The target is the Piso0_001636 protein of Pichia sorbitophila, possibly a single domain of it: MQESNRFSGKLSKEQVMQNLTDYNAWSSVEEHEACIQGKPTVILTGIPPKKLVGSDQEKQLEWVVPLDIARGELDVGEINCWFSEIERISGHRPGRITLGTQNDDSTIVYYFVHDGIVKPQRN

The starting nanobody, numbered sequentially along its chain: QVQLQESGGGLVQPGGSLRLSCAASGDVFRIEVIGWYRQSPGKQRELVATILSVGLKIHVYSVKGRFTISRENAKNAWYLQMNSLKPEDTGVYYCHAALSPELESWGQGTQVTVSS

Computed backbone of the complex, before any changes:
């Protein structure tokens, strides 16, 4: 079994994990094996150092889906599969997930994805 | 602080086309996510298409290949080109802009009716 990926270079999950831990000070960042539309993938969890939104609870666990923006498009069906797969893994359908978008210069931009609405994660 | 105004709705036959436009004014440089949503009679508002600030496009599957979202930065405007329209596409279409997790703006909506 491959330890973490199928490539010799960095994957989006590795860049997002590093960004969360080293540049954003998230704690307890962990990988979770998942299967989305028949394809193996990795979804992350972590705890931000402070509330991301004022109404959040302290130390709230966030689900983060890493994504390479080179793919260009994403459909809502895949997003629904993310929510369903997280529900399978954790036992609860989350109210939102965080999409961690990675571009080719290793910049990571985060978005909240709620049922039916997509918003930026930060001001 | 961002105001949005839609245009381009109307009555069209099945198979026809419409182009919706959304013009933004105010604090437009803070807009991070733009999109189009629709609400059919008796249903909740649903995402049709969105563009994230990084360029990634998201579409609901039922409109893929028929609708195209685009952005014209010079005019602070975005568009929804709707081709091969079906009666199921009938509803009120809203443009949407999000500036932060807690700050977003919606247009007033434009009616699209597809009937034979």
């Amino acid at each position: 079994m491959q330890e973490s990926n199928r490539f010799s270079g960095k994957l989006s999950k590795e860049q997002v994990m590093q960004n969360l831990t080293d540049y954003n000070a998230w704690s307890s960042v962990e990988e979770h094996e998942a299967c989305i539309q028949g394809k193996p993938t990795v979804i992350l969890t972590g705890i931000p150092p402070k509330k991301l939104v004022g109404s959040d609870q302290e130390k709230q666990l966030e689900w983060v889906v890493p994504l390479d923006i080179a793919r260009g498009e994403l459909d809502v069906g895949e997003i629904n599969c993310w929510f369903s797969e997280i529900e399978r893994i954790s036992g609860h359908r989350p109210g939102r997930i965080t999409l961690g978008t990675q571009n080719d210069d290793s910049t990571i931009v985060y978005y909240f994805v709620h049922d039916g609405i997509v918003k930026p994660q930060r001001n | 602080q961002v105001q949005l105004q839609e245009s381009g709705g109307g009555l069209v036959q099945p198979g026809g086309s419409l182009r919706l436009s959304c013009a933004a004014s105010g604090d437009v440089f803070r807009i991070e996510v733009i999109g189009w949503y629709r609400q059919s009679p008796g249903k909740q508002r649903e995402l049709v298409a969105t563009i994230l600030s990084v360029g990634l496009k998201i579409h609901v599957y039922s409109v893929k290949g028929r609708f195209t979202i685009s952005r014209e930065n010079a005019k602070n405007a975005w568009y929804l080109q709707m081709n091969s329209l079906k009666p199921e596409d009938t509803g009120v279409y809203y443009c949407h802009a999000a500036l932060s997790p807690e700050l977003e703006s919606w247009g007033q909506g434009t009616q699209v009716t597809v009937s034979s």

All structures and binding effects here are model predictions, so experiments might show something different.

The first step was K57R+L103P. The binder's Lys57, in CDR2, formed backbone hydrogen bonds with target Gly72 and Leu74, while its Leu103, in CDR3, had no lasting contact. With these swapped in, the binder ended up with about the same predicted affinity, and the starting design remained the incumbent. The binder moved on the target, but Arg57 kept the bonds, which plausibly survived because they did not use the side chain.

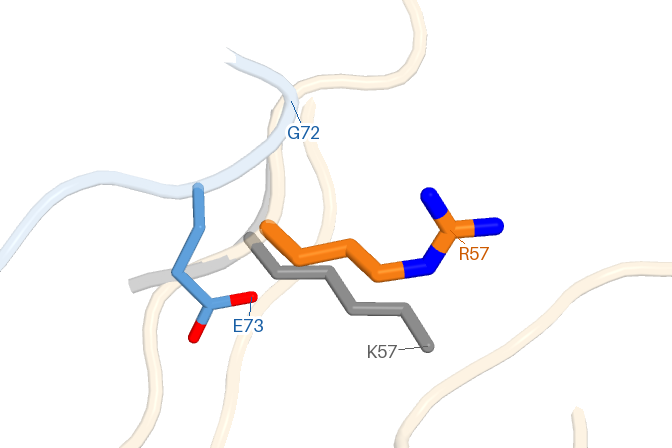
K57R near target Gly72 and Glu73, with the old side chain gray, the new one orange and target residues blue. Throughout, dashed lines are the polar contacts of just the one model drawn; the text goes by what most predictions agree on, which may be fewer bonds.

Next, E32R+I34M+S53D+S100L was examined. In the binder, CDR1's Glu32 lay against target Pro120, Ile34 made no regular contact, Ser53 hydrogen-bonded to target Tyr111, and Ser100 met target Asn123. Predicted binding was enhanced, and this became the incumbent. Arg32 donated a hydrogen bond to the backbone of target Tyr110, and Asp53 kept a bond to Tyr111, while Met34 and Leu100 had no consistent partner. Arginine's reach may have helped, but no change could be credited alone.

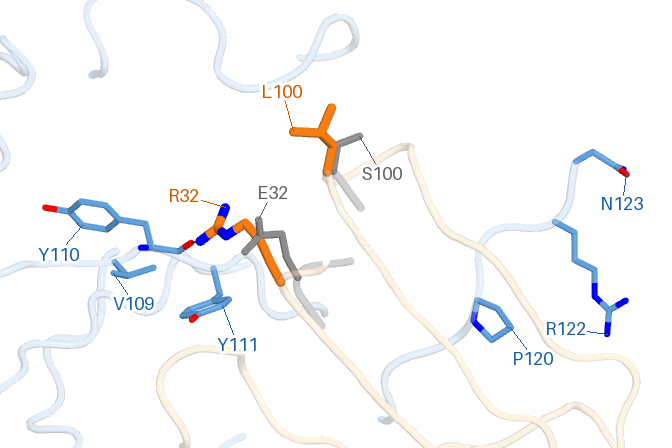
E32R and S100L with target Val109, Tyr110, Tyr111, Pro120, Arg122 and Asn123.

L52I+D53N altered two CDR2 neighbors that met target Tyr111, Leu52 by packing and Asp53 by a hydrogen bond. Its effect on the target interaction was a probable large impairment, and it was dropped. No reliable binding arrangement emerged. Isoleucine branches closer to the backbone than leucine and may have fitted poorly against the ring, though this step could not separate the two changes.

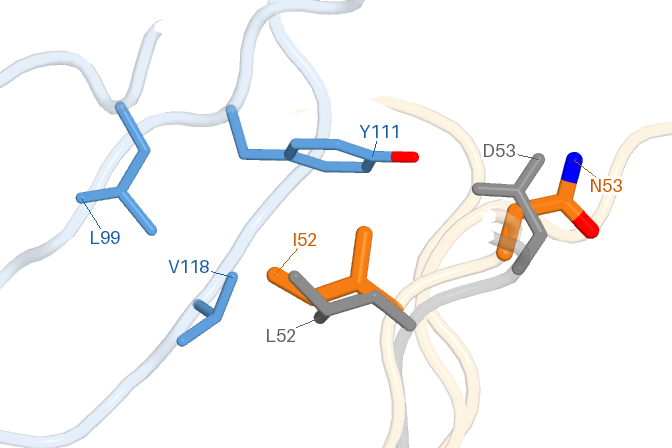
L52I and D53N with target Leu99, Tyr111 and Val118.

D53S+L56V restored serine in place of Asp53, the binder's partner for target Tyr111, and shortened Leu56, which rested against target Leu67, Gly72, Glu73 and Leu74. In summary, the predicted effect was neutral, and the incumbent stayed. Ser53 bonded to Tyr111, and Val56 touched target Leu67, Ile69 and Glu73, although the binder's His59 lost its backbone bonds. A small polar residue at 53 and an aliphatic one at 56 apparently sufficed.

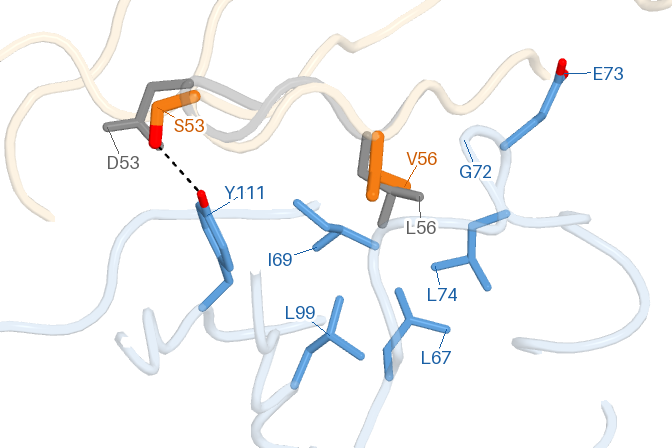
L56V and D53S with target Leu67, Ile69, Gly72, Glu73, Leu74, Leu99 and Tyr111.

L52I+V54S+G55L+L56Y rewrote much of CDR2. The binder's Leu52 leaned on target Tyr111, and Val54 nestled among target Ile69, Thr101, Val109 and Tyr111. Gly55 grazed target Gly72, and Leu56 covered Leu67 and the adjoining target loop. Predicted binding under these changes was severely impaired, and they were discarded. The complex could not be modelled with confidence. Lost nonpolar contact at 54 and added bulk at 55 and 56 were both plausible causes.

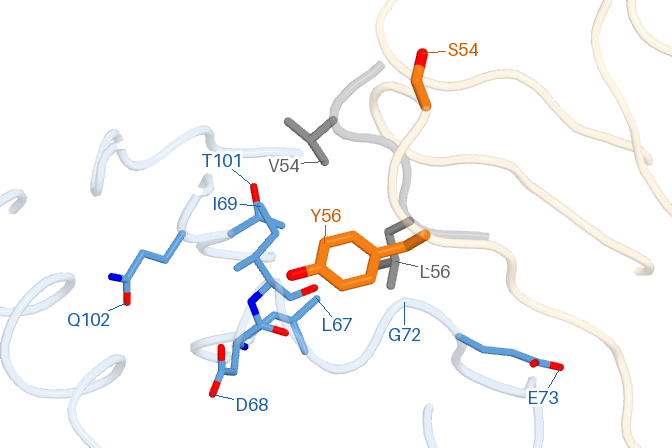
L56Y and V54S with target Leu67, Asp68, Ile69, Gly72, Glu73, Thr101 and Gln102.

V54E+G55L replaced the binder's Val54, seated in that largely nonpolar patch with its backbone bonded to target Tyr111, and Gly55, just within reach of target Gly72. With this pair swapped in, the design ended up a far weaker predicted binder and was set aside. It settled differently, neither new residue held on to the target, and Leu56 lost contacts too. Burying a carboxylate is costly, and leucine cannot adopt all of glycine's backbone angles, so either could have dislodged the loop.

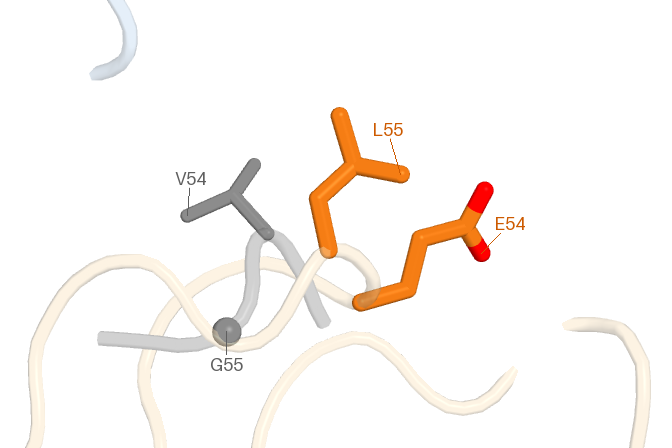
V54E and G55L, with the old binder laid onto the new pose and no target residue close enough to draw.

Then V33I+D53N was examined. The binder's Val33 touched target Tyr111, to which Asp53 was hydrogen-bonded. Predicted binding was essentially unaffected, so the incumbent stood. Ile33 extended to target Val118, Lys119 and Pro120 without evident benefit, and Asn53 kept the hydrogen bond. Position 53 therefore seemed not to need a charge, which cast suspicion on L52I in the earlier L52I+D53N pair.

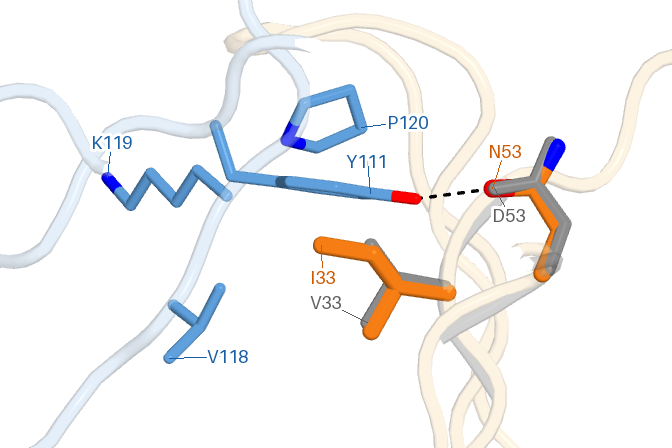
V33I and D53N with target Tyr111, Val118, Lys119 and Pro120.

F29S+K57T changed the binder's Phe29, a CDR1 residue with no persistent contact, and Lys57, whose backbone paired with target Gly72 and Leu74. The effect against the target was a probable improvement, and both changes were carried forward. Thr57 kept the pairing and added a hydrogen bond to the backbone of Gly72, while Ser29 stayed clear. The binder's Leu52 and Ile58 reached target Val118, though His59 lost its backbone bonds. Threonine's hydroxyl and preference for extended backbones offered a likely explanation, but F29S may have contributed.

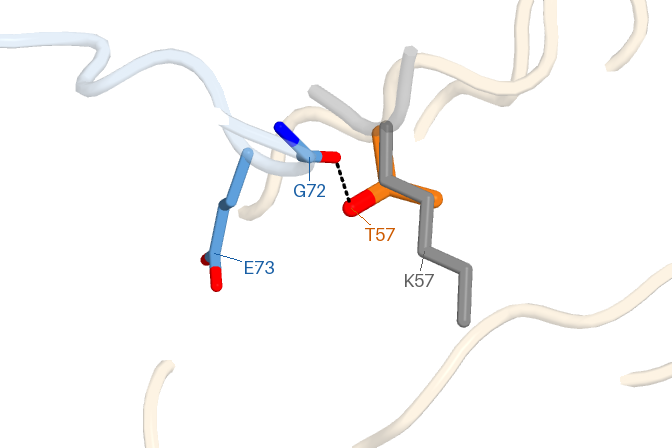
K57T beside target Gly72 and Glu73.

A98F+L99M lay in CDR3, where Ala98 sat against target Pro120 and the binder's Leu99 only brushed it. In summary, this was a predicted improvement, and it became the incumbent. Phe98 spread across target Ile117, Lys119 and Pro120, and framework residues Tyr37 and Leu47 of the binder also met Ile117. Met99 remained marginal, and Arg32 lost its bond to target Tyr110. The ring probably covered nonpolar surface that alanine could not, although it was not tested alone.

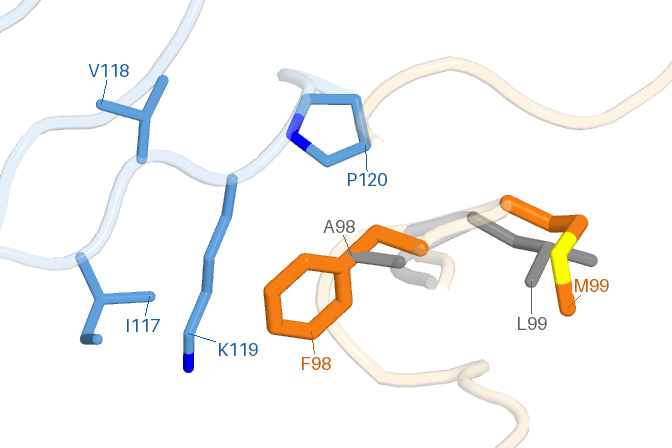
A98F and L99M with target Ile117, Val118, Lys119 and Pro120.

R32I+G55E+I58L+F98N involved all three binding loops. Arg32 lay on target Pro120, Gly55 skimmed target Gly72, Ile58 pressed against target Leu74 and Ile79, and Phe98 covered target Ile117, Lys119 and Pro120. Predicted binding under this set was badly impaired, and the incumbent was kept. With no trustworthy complex, the cause was unclear, though losing the aromatic ring and the flexible glycine were reasonable suspects.

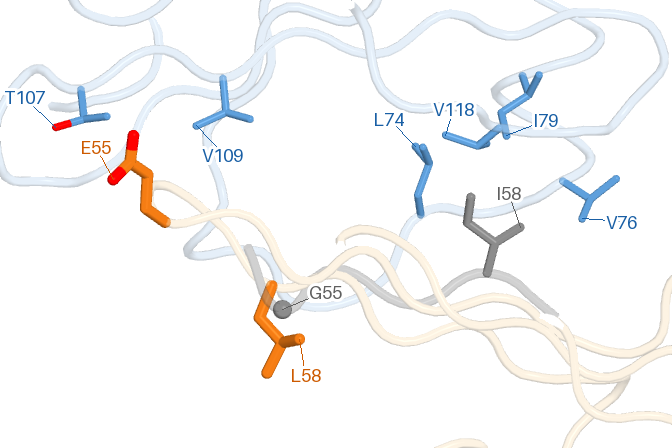
I58L and G55E, with the variant laid onto the earlier design's pose, beside target Leu74, Val76, Ile79, Thr107, Val109 and Val118.

L52V+V54T made two conservative changes to the binder. Leu52 spanned target Tyr111 and Val118, and Val54 filled the patch around target Ile69 and Tyr111. With these swapped in, the design ended up a much weaker predicted binder and was rejected. Val52 no longer reached Val118. Thr54 touched target Asn103 and Val109, giving up Ile69, Thr101 and Tyr111, backbone bond included. Length at 52 and nonpolar character at 54 may both have mattered, since threonine closely matches valine in shape.

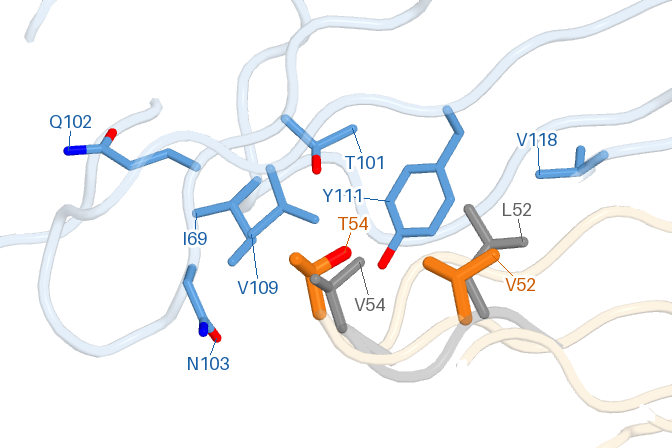
V54T and L52V with target Ile69, Thr101, Gln102, Asn103, Val109, Tyr111 and Val118.

Next, L52Y+F98Y was examined, replacing the binder's Leu52, on target Tyr111 and Val118, and Phe98, on target Ile117, Lys119 and Pro120. Predicted binding was sharply diminished, and neither change was kept. The binder was repositioned, with Tyr52 retaining only Tyr111 and Tyr98 merely skirting target Phe112 and His114. A bulky ring at 52 or an extra hydroxyl at 98 may have disturbed a close fit.

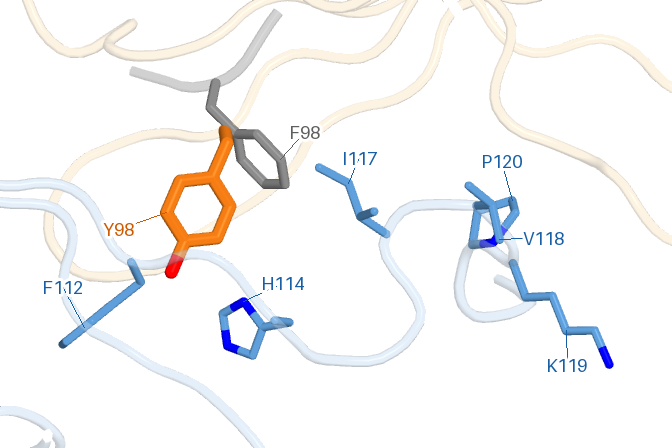
F98Y with target Phe112, His114, Ile117, Val118, Lys119 and Pro120.

T57G+L100D removed the side chain of the binder's Thr57, backbone-paired with target Gly72 and Leu74, and put a charge in place of Leu100, at the fringe of target Pro120 and Arg122. The effect against the target was a probable large impairment, so the incumbent held. Gly57 kept the bond to Leu74 but lost Gly72, and Asp100 formed no salt bridge with Arg122. Glycine may have loosened a segment that lysine, arginine and threonine had all supported.

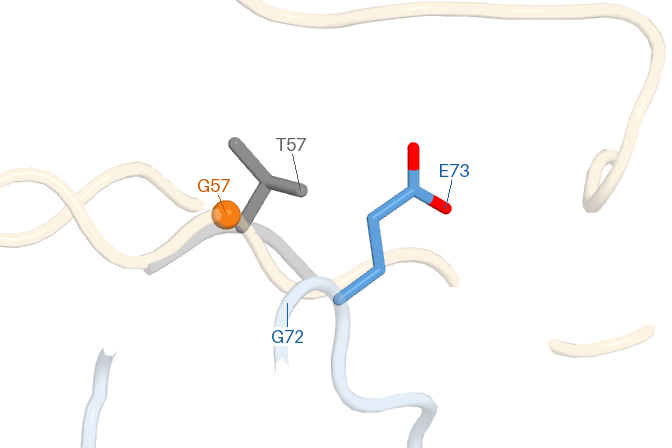
T57G beside target Gly72 and Glu73.

D53N+L56Y changed the binder's Asp53, bonded to target Tyr111, and Leu56, which now lay against target Ile69 and Gly72. In summary, this was a major predicted setback and went no further. The prediction gave no dependable placement. Because Asn53 had been tolerated alongside V33I, Tyr56 was the likelier cause, perhaps being too large for a site that accepted leucine and valine.

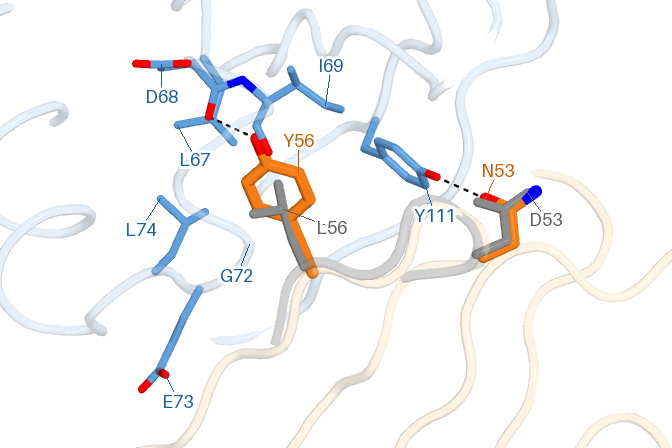
L56Y and D53N with target Leu67, Asp68, Ile69, Gly72, Glu73, Leu74 and Tyr111.

L52Y+G55H+T57I+P101G combined CDR2 and CDR3 changes. The binder's Leu52 contacted target Tyr111 and Val118, Gly55 and Thr57 bordered the target's Gly72 loop, and Pro101 rested on target Pro120. Predicted binding under the combination was greatly impaired, and it was dropped. No convincing complex was found. Crowding in CDR2 or a floppier CDR3 without proline could have been responsible.

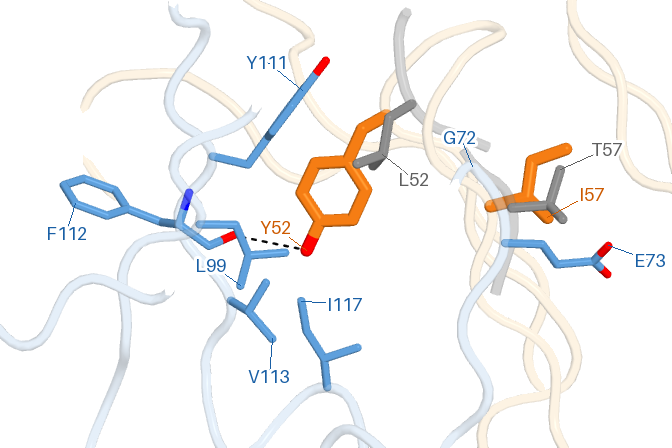
L52Y and T57I with target Gly72, Glu73, Leu99, Tyr111, Phe112, Val113 and Ile117.

V54I+L56K+L100F+E102K replaced the binder's Val54 and Leu56, both touching target Ile69, along with the peripheral Leu100 and Glu102, which formed a salt bridge with target Arg122. With these swapped in, the design ended up far weaker in predicted binding, leaving the incumbent in place. Its position on the target was unresolved. Lys102 would have faced a like charge, and Ile54 and Lys56 may have been too large and too polar, respectively, for their sites.

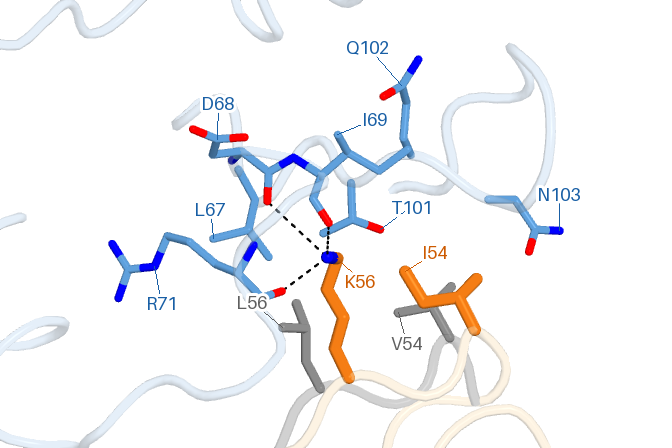
L56K and V54I with target Leu67, Asp68, Ile69, Arg71, Thr101, Gln102 and Asn103.

Then L52V+T57E+F98Q+E102Q was examined. The binder's Leu52 and Phe98 covered the target surface around Tyr111 and Ile117, Thr57 paired with target Gly72 and Leu74, and Glu102 bridged to target Arg122. Predicted binding was strongly diminished, and the changes were discarded. No credible docking resulted. Shrinking one nonpolar contact, making another polar and neutralizing the salt bridge could each have contributed.

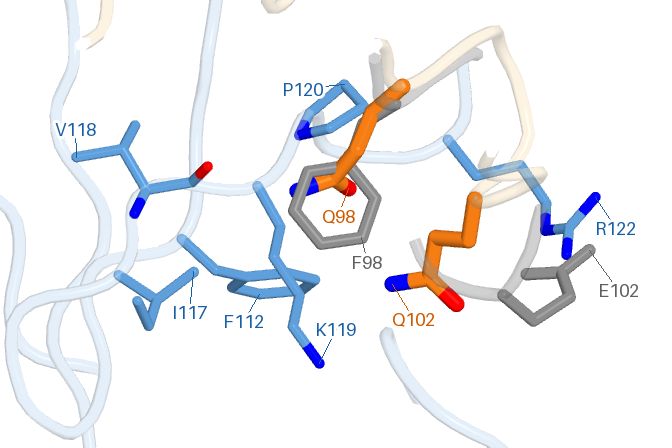
F98Q and E102Q, with the variant laid onto the earlier design's pose, beside target Phe112, Ile117, Val118, Lys119, Pro120 and Arg122.

The best design overall carried F29S+E32R+I34M+S53D+K57T+A98F+L99M+S100L. It had a confidently modelled interface and was predicted to bind far better than the starting nanobody: QVQLQESGGGLVQPGGSLRLSCAASGDVSRIRVMGWYRQSPGKQRELVATILDVGLTIHVYSVKGRFTISRENAKNAWYLQMNSLKPEDTGVYYCHAFMLPELESWGQGTQVTVSS

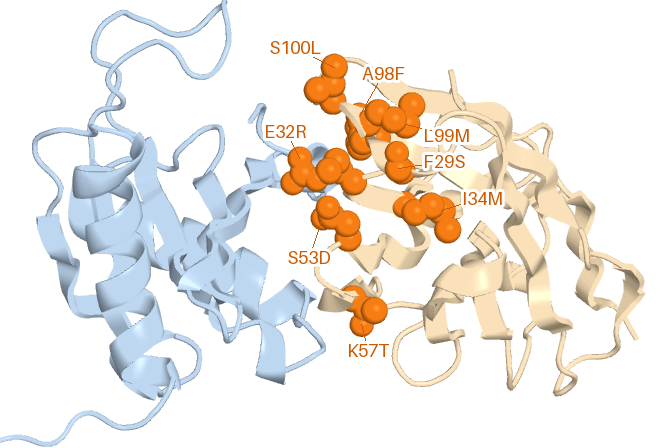
The final complex, with the target pale blue, the binder pale orange and side chains that differ from the start as orange spheres.

For this target, the predictions favored a closely fitted CDR2. Binder Leu52 lay on target Tyr111 and Val118, Val54 among Ile69, Thr101, Val109 and Tyr111, and Ile58 on Leu74 and Ile79, with glycine retained at 55. Position 53 accepted serine, aspartate or asparagine as a hydrogen-bond partner for target Tyr111, and 56 accepted leucine or valine. Position 57 paired its backbone with target Gly72 and Leu74, and threonine was the favored residue there, although its extra hydrogen bond was absent from the final model.

The predictions also favored covering the target strand from Ile117 to Pro120 with binder Phe98, supported by Val33, Tyr37, Leu47 and Pro101. Polar contacts completed the interface, pairing binder Glu102 with target Arg122, binder Lys64 with target Asp75, and binder His59 with target Glu73.

The changes to avoid were replacements of binder Leu52, Val54 or Gly55, even conservative ones, along with tyrosine or lysine at 56, glycine at 57, polar groups at 98 and loss of the negative charge at 102. Every design carrying one of these was predicted to bind far worse, but each came with other changes, so the individual blame remained an inference.